Biochemist: An aspartate sits among the greasy side chains lining the pocket of our target, bacterial dihydrofolate reductase.

The target sequence is: MTVTVIAAMAENRVIGKEGAMPWHLPDDLARFKAITMGHPVIMGRKTFEAIGRPLPGRLNIVLTRQEGYAPAGAAVARTLAEALALAGPVGEVFICGGGQVYREALPLADRIHLTVIHHAFGGDTTFPELPADFEETSREEGKGEPSHSFVTFERRRELTP

The starting 73-residue minibinder is: DEEQLAAFKAGLERAMEVFKDDPESYALLKEAYEDLPEGYKEYPHLLLSMPDDALEEALNIFEEAGVKMPSFR

The predicted pose of the binder on its target:
């Protein structure tokens, strides 16, 4: 099972300000939908509540320690290990934030889909530094303003064929 | 909060007029409109449920109305 983190950040690593994204990127939203559709998605409680309802066509798993949390249409896990067990067996599972969930997931992630917006924004929430053993494997330029790139990182393996 | 709700309502009214001849998009927008103020709490879900060919235009309408996207990743 591949564990993939999917995120978008400014060039100064900001992912949010006062609970909102500081950019509007239609192609990034469409890409997020296309990449995750039909796969399990793991997210924190605040992220799930910010979306408002379970994402359609995907197994929504909410990672929280809050007792009694049982939202309609989503599974709940108390640990990342539990969330991964609820997701599997499948080919790929996506980690969709927020910042605390990214920090917990990055040490065990196999792949990162990272949209990098080529603009610095003011903000109070940032994406964590990548573990040193990730390497960039592809890059595509997005459309529209602000300028942005879709970058894929994969964890280096010593026994890769 | 109150400013964002008003912006979202205005955006929905404009989007419903723009998408009046697209039944799938119109139905989603109308449902959110009828569910106000609660429908505003589901703005990211609304956008991610829109048909792919309507998503860009819908997002642009809401941006022009001043609606902020909640941070969800």
């Amino acid at each position: 099972m591949t564990v993939t983190v999917i995120a978008a950040m400014a060039e100064n690593r900001v992912i949010g300000k006062e609970g909102a994204m500081p950019w509007h990127l239609p192609d990034d939203l469409a890409r997020f939908k296309a990449i995750t559709m039909g796969h399990p998605v793991i997210m924190g409680r605040k992220t799930f509540e910010a979306i408002g309802r379970p994402l359609p066509g995907r197994l929504n798993i909410v990672l929280t320690r809050q007792e009694g949390y049982a939202p309609a249409g989503a599974a709940v896990a108390r640990t990342l290990a539990e969330a991964l067990a609820l997701a599997g067996p499948v080919g790929e599972v996506f980690i969709c934030g927020g910042g605390q969930v990214y920090r917990e997931a990055l040490p065990l992630a196999d792949r990162i889909h990272l949209t990098v917006i080529h603009h610095a924004f003011g903000g109070d929430t940032t994406f964590p530094e990548l573990p040193a053993d990730f390497e960039e494997t592809s890059r595509e330029e997005g459309k529209g303003e602000p300028s942005h790139s879709f970058v894929t990182f994969e964890r280096r393996r010593e026994l890769t064929p | 909060d109150e400013e964002q709700l008003a912006a979202f309502k205005a955006g929905l009214e404009r989007a419903m007029e723009v998408f009046k001849d697209d039944p799938e998009s119109y139905a989603l927008l109308k449902e959110a409109y009828e569910d106000l103020p609660e429908g505003y709490k589901e703005y990211p879900h609304l956008l991610l449920s829109m048909p792919d060919d309507a998503l860009e235009e819908a997002l642009n309408i809401f941006e022009e109305a001043g609606v902020k996207m909640p941070s969800f990743r």

Structural biologist: Every structure and binding change here is computed, not measured.

Biochemist: Would L to K at binder position 48 help or hurt?

Structural biologist: It hurts predicted binding badly. L48, in helix 3, rests against target F32 and L55. The mutant has no reliable pose, plausibly because a charge suits that oily patch poorly.

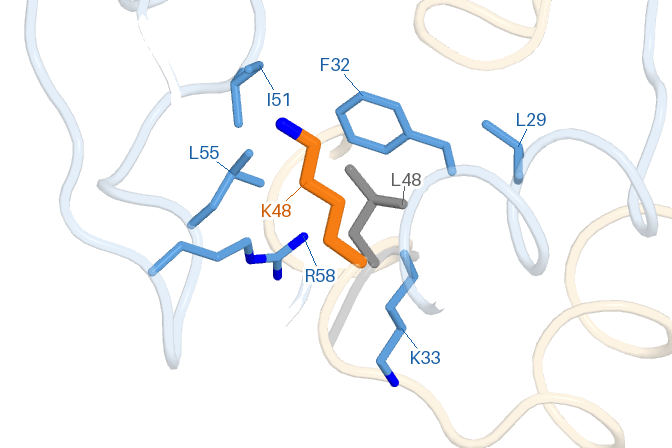
L to K at position 48, overlaid on the earlier pose near target F32 and L55, with the old side chain gray, the new orange and the target blue. Dashes in these pictures mark polar contacts in a single prediction; the text follows the consensus of the predictions, so the two can differ.

Biochemist: How does M to V at position 69, with R to I at position 73, fare?

Structural biologist: Worse, by prediction. In the binder's tail, M69 pairs backbones with target M21, and R73 forms a salt bridge with the pocket aspartate, D28. The mutant's placement is uncertain, and neither mutation can be blamed alone.

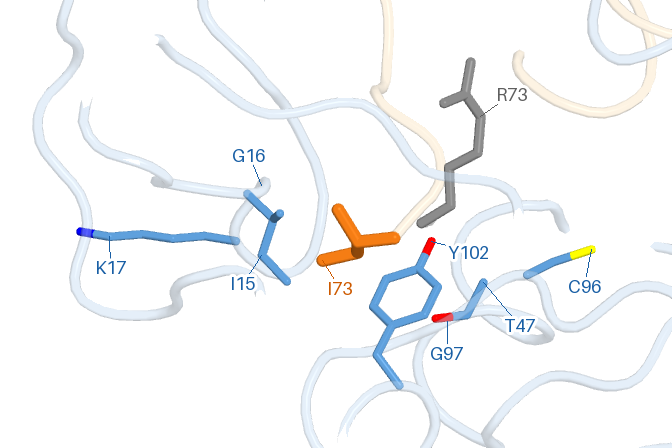
R to I at position 73, near target I15, C96 and Y102.

Biochemist: Tell me if F to Y at position 72 compromises binding.

Structural biologist: Yes, predicted binding falls. The tail's F72 nestles among target M21, L29, F32 and I51. No clear pose emerges with tyrosine, whose hydroxyl may be costly to bury there.

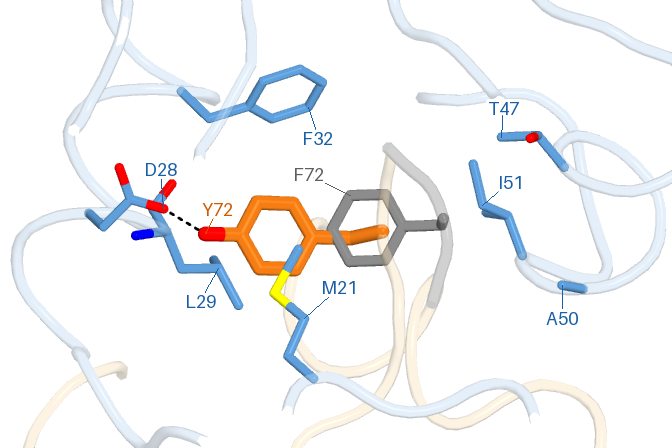
F to Y at position 72, among target M21, L29, F32 and I51.

Biochemist: Does R to Y at position 73 make a better binder?

Structural biologist: Yes, it is predicted to, and it carries forward. Tyrosine trades the salt bridge for a hydrogen bond to target D28, keeps F32, and adds A7, A8 and M21. A neutral ring seems to suit this largely nonpolar pocket.

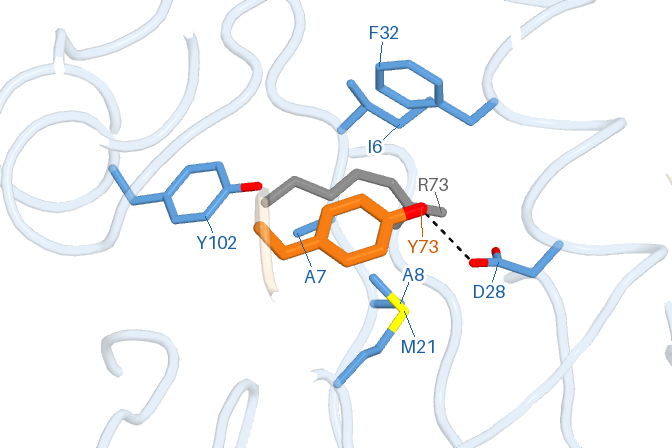
R to Y at position 73, near target A7, D28 and F32.

Biochemist: Would E to F at position 31 help or hurt?

Structural biologist: It hurts greatly in the prediction, leaving no dependable pose. E31, in helix 2, only grazes target R53, so the contacts don't explain so large a drop.

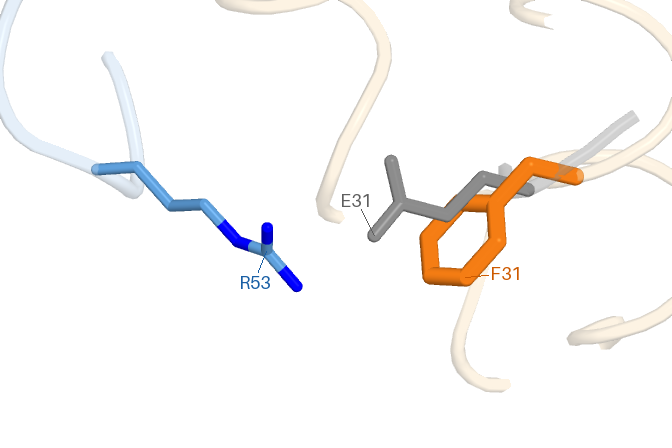
E to F at position 31, beside target R53.

Biochemist: How does H to D at position 45, with E to T at position 63, compare with the best design so far?

Structural biologist: It is predicted to fare far worse. Binder H45 lies against target I51 and R53 and hydrogen-bonds to the backbones of I51 and P54, while binder E63 touches target H24. Shorter side chains might lose that packing, but the mutant cannot be placed reliably.

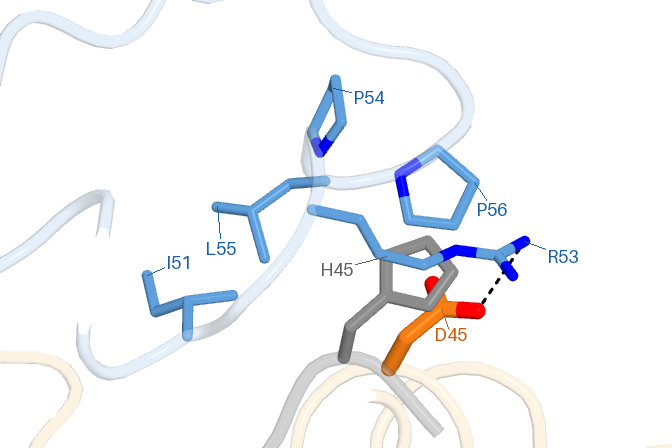
H to D at position 45, near target I51, R53 and P54.

Biochemist: Tell me if Y to K at position 73 compromises binding.

Structural biologist: Yes, modelled binding drops sharply, with no trustworthy pose. Lysine could in principle pair with target D28, but charge apparently cannot replace the ring that lies against M21 and F32.

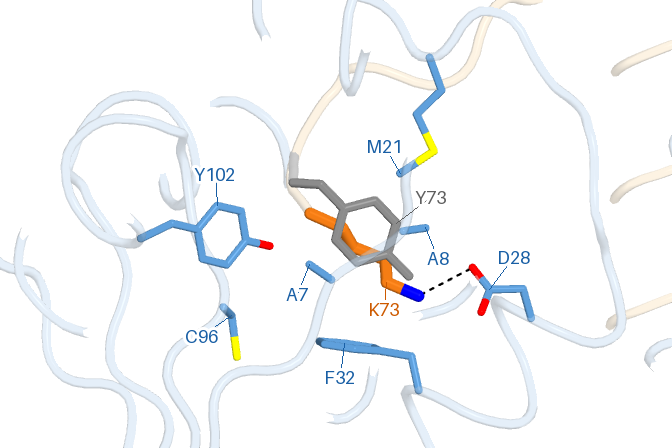
Y to K at position 73, near target M21, D28 and F32.

Biochemist: Does E to S at position 42, with E to Y at position 63, make a better binder?

Structural biologist: Yes, a far better one by prediction, and both carry forward. S42 gives up a salt bridge to target R53 yet still touches it and G52. Y63, in helix 4, meets target H24 as the glutamate does, and binder E56 gains target D27. Ring against ring may help, but the mutations' effects can't be separated.

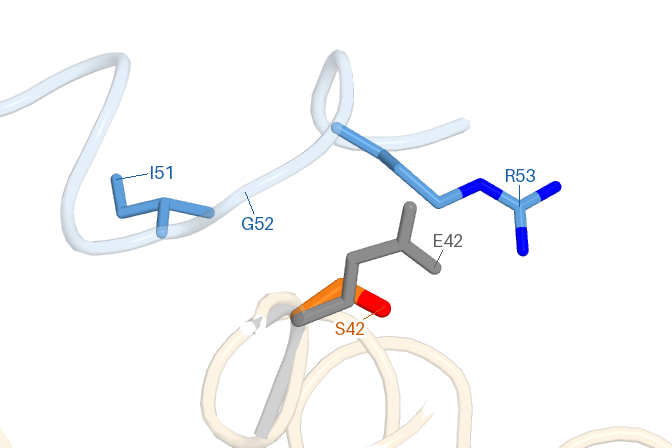
E to S at position 42, near target G52 and R53.

Biochemist: Would S to W at position 71, with F to V at position 72, help or hurt?

Structural biologist: The pair is expected to hurt. The tail shifts: W71 takes over the phenylalanine's hydrophobic site, and V72 moves toward target I15, G19 and A20, the serine's former neighbours. Losing the serine's hydrogen bonds there may contribute.

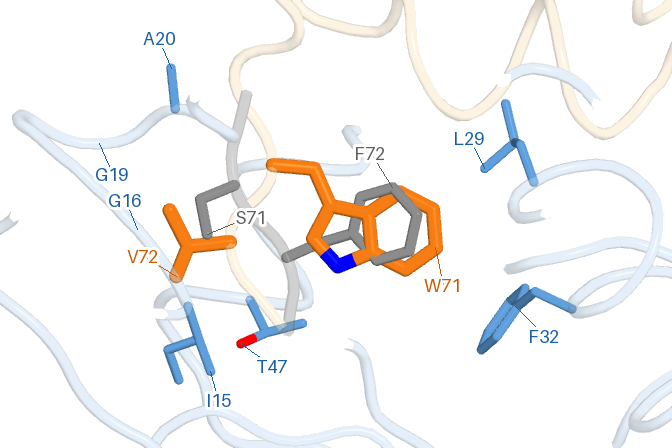
S to W at position 71 and F to V at position 72, near target I15, G19 and F32.

Biochemist: How does D to E at position 35 fare?

Structural biologist: About equally, as computed, so it isn't kept. D35, in helix 2, has no lasting target contact, while the longer glutamate reaches target R53. Such salt bridges often earn little because water competes for both charges.

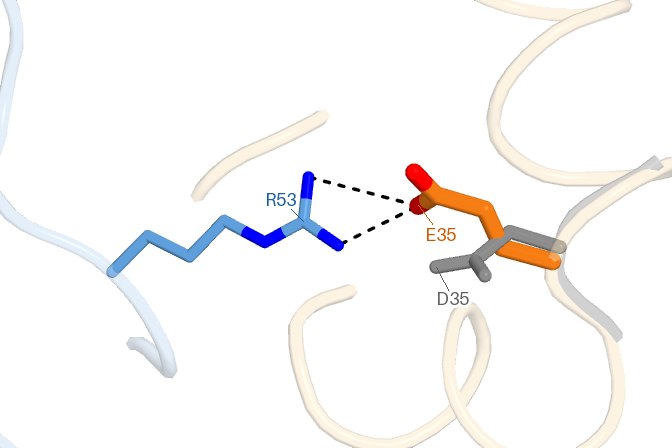
D to E at position 35, beside target R53.

Biochemist: Tell me if L to Y at position 48 compromises binding.

Structural biologist: Yes, severely, in the prediction. Tyrosine retains target L29, F32 and L55 and adds K33, but binder L47 and L55 both lose target L29. The larger ring may disturb its neighbours' fit.

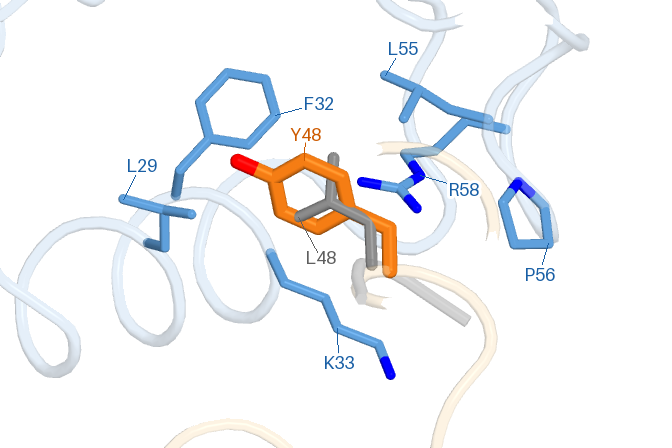
L to Y at position 48, near target L29, F32 and K33.

Biochemist: Does S to L at position 71 make a better binder?

Structural biologist: No, predicted binding is much the same, so serine stays. Leucine loses the hydrogen bond to target I15, keeps the backbone pairing with G19, and lies against I15, G16 and T125. New packing perhaps offsets the lost bond.

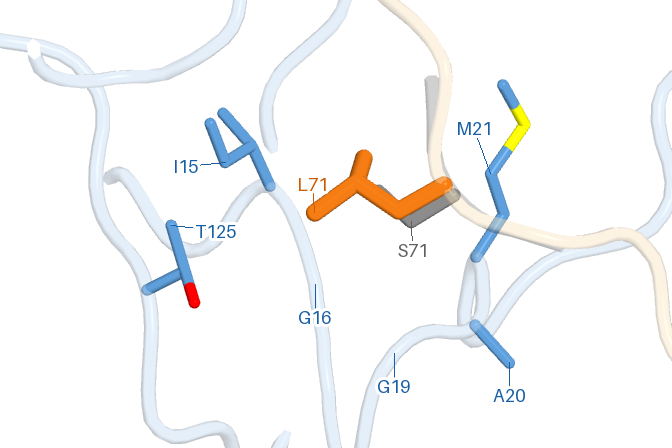
S to L at position 71, near target I15, G19 and T125.

Biochemist: Would P to F at position 44, with Y to R at position 73, help or hurt?

Structural biologist: It hurts modelled binding greatly. F44 adds target M21, but binder S42 and H45 lose packing against target G52 and I51, respectively. R73 regains its salt bridge to target D28, yet reverses a favorable mutation, which probably explains part of the drop.

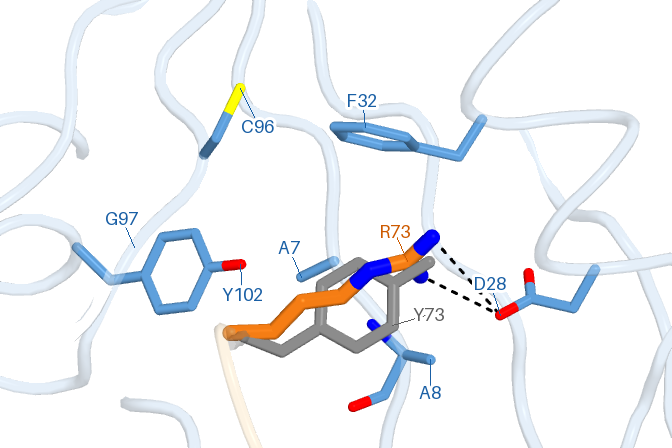
Y to R at position 73, near target D28, F32 and Y102.

Biochemist: How does Y to H at position 73 fare?

Structural biologist: About equally, by prediction, and tyrosine stays. Histidine leaves the tyrosine's partners, including target D28, and touches G98 instead. The contacts don't explain why that costs so little.

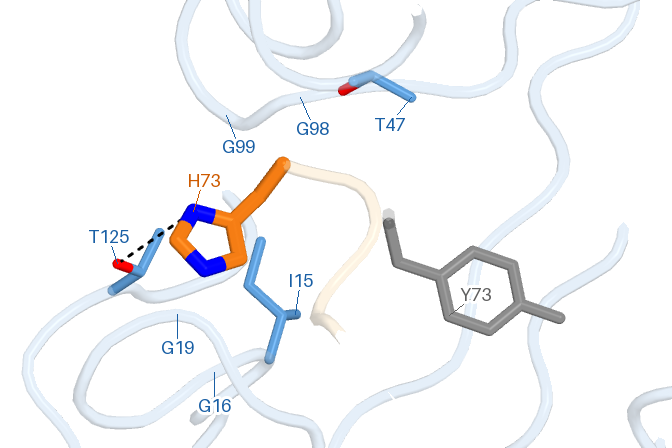
Y to H at position 73, with the old binder overlaid on the new pose, near target G98 and G99.

Biochemist: Tell me if L to A at position 59 compromises binding.

Structural biologist: It doesn't; predicted binding strengthens, and alanine carries forward. In helix 4, L59 touches target H24, P26 and L29, whereas A59 reaches only P26. Less bulk may let the helix settle better, though the contacts alone don't show that.

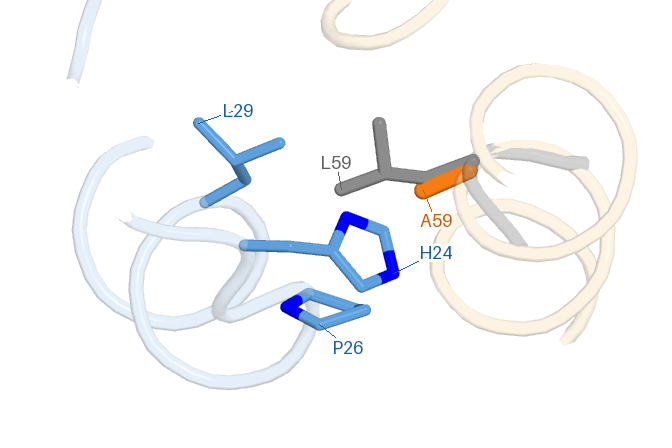
L to A at position 59, near target H24, P26 and L29.

Biochemist: Does E to A at position 31, with P to K at position 44, make a better binder?

Structural biologist: No, a far worse one, as modelled. A31 loses a glancing contact with target R53, while K44 still meets target I51. Farther off, binder F72 loses target L29, and Y73 loses target F32. Either mutation could be unsettling the fit.

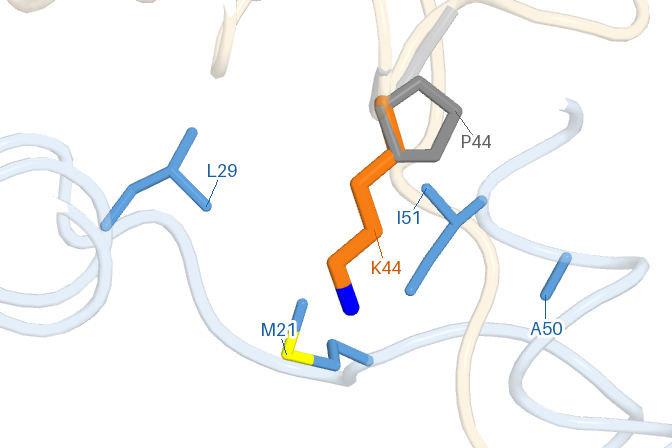
P to K at position 44, near target A50 and I51.

Biochemist: Would L to F at position 47 help or hurt?

Structural biologist: It is predicted to hurt badly. L47, in helix 3, just brushes target L29. Phenylalanine finds no stable contact, binder L48 loses target L29, and F72 loses its backbone hydrogen bond to target T47. The bulk may disrupt nearby packing.

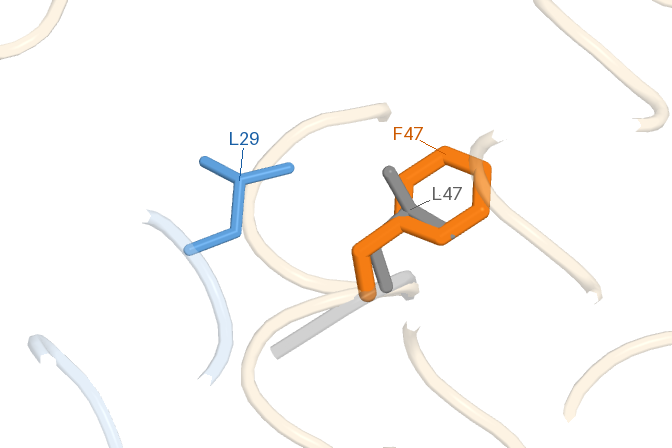
L to F at position 47, beside target L29.

Biochemist: Which design is best overall?

Structural biologist: The one combining S42, A59, Y63 and Y73, predicted to bind far better than the start: DEEQLAAFKAGLERAMEVFKDDPESYALLKEAYEDLPEGYKSYPHLLLSMPDDALEEAANIFYEAGVKMPSFY

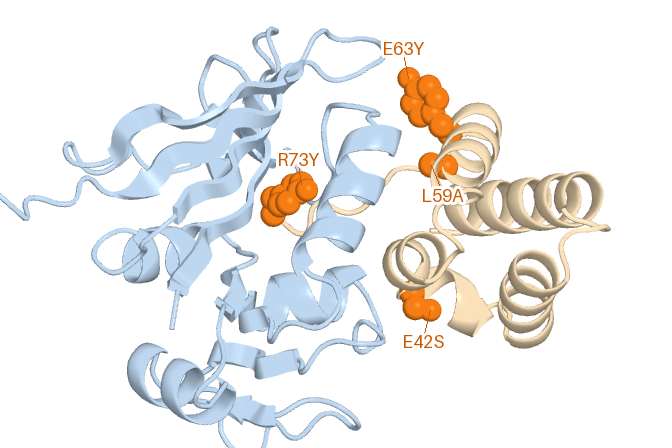
The final complex, with the target pale blue, the binder pale orange and side chains that differ from the start as orange spheres.

Biochemist: What does this target want from a binder?

Structural biologist: The predictions favor a tail that pairs backbones with target M21 and G19 through positions 69 and 71, sets F72 in the hydrophobic pocket, and ends in a ring. Tyrosine or histidine serves at 73, and serine or leucine at 71. Along helix 3, they favor P44 and H45 against target I51, and leucines at 47 and 48 near target L29. They also favor a small residue at 59 and, as a pair, S42 with Y63.

They disfavor lysine or arginine at 73, tyrosine at 72, lysine or tyrosine at 48, and phenylalanine at 31 or 47. Well-fitted side chains appear to matter more here than extra salt bridges or sheer bulk.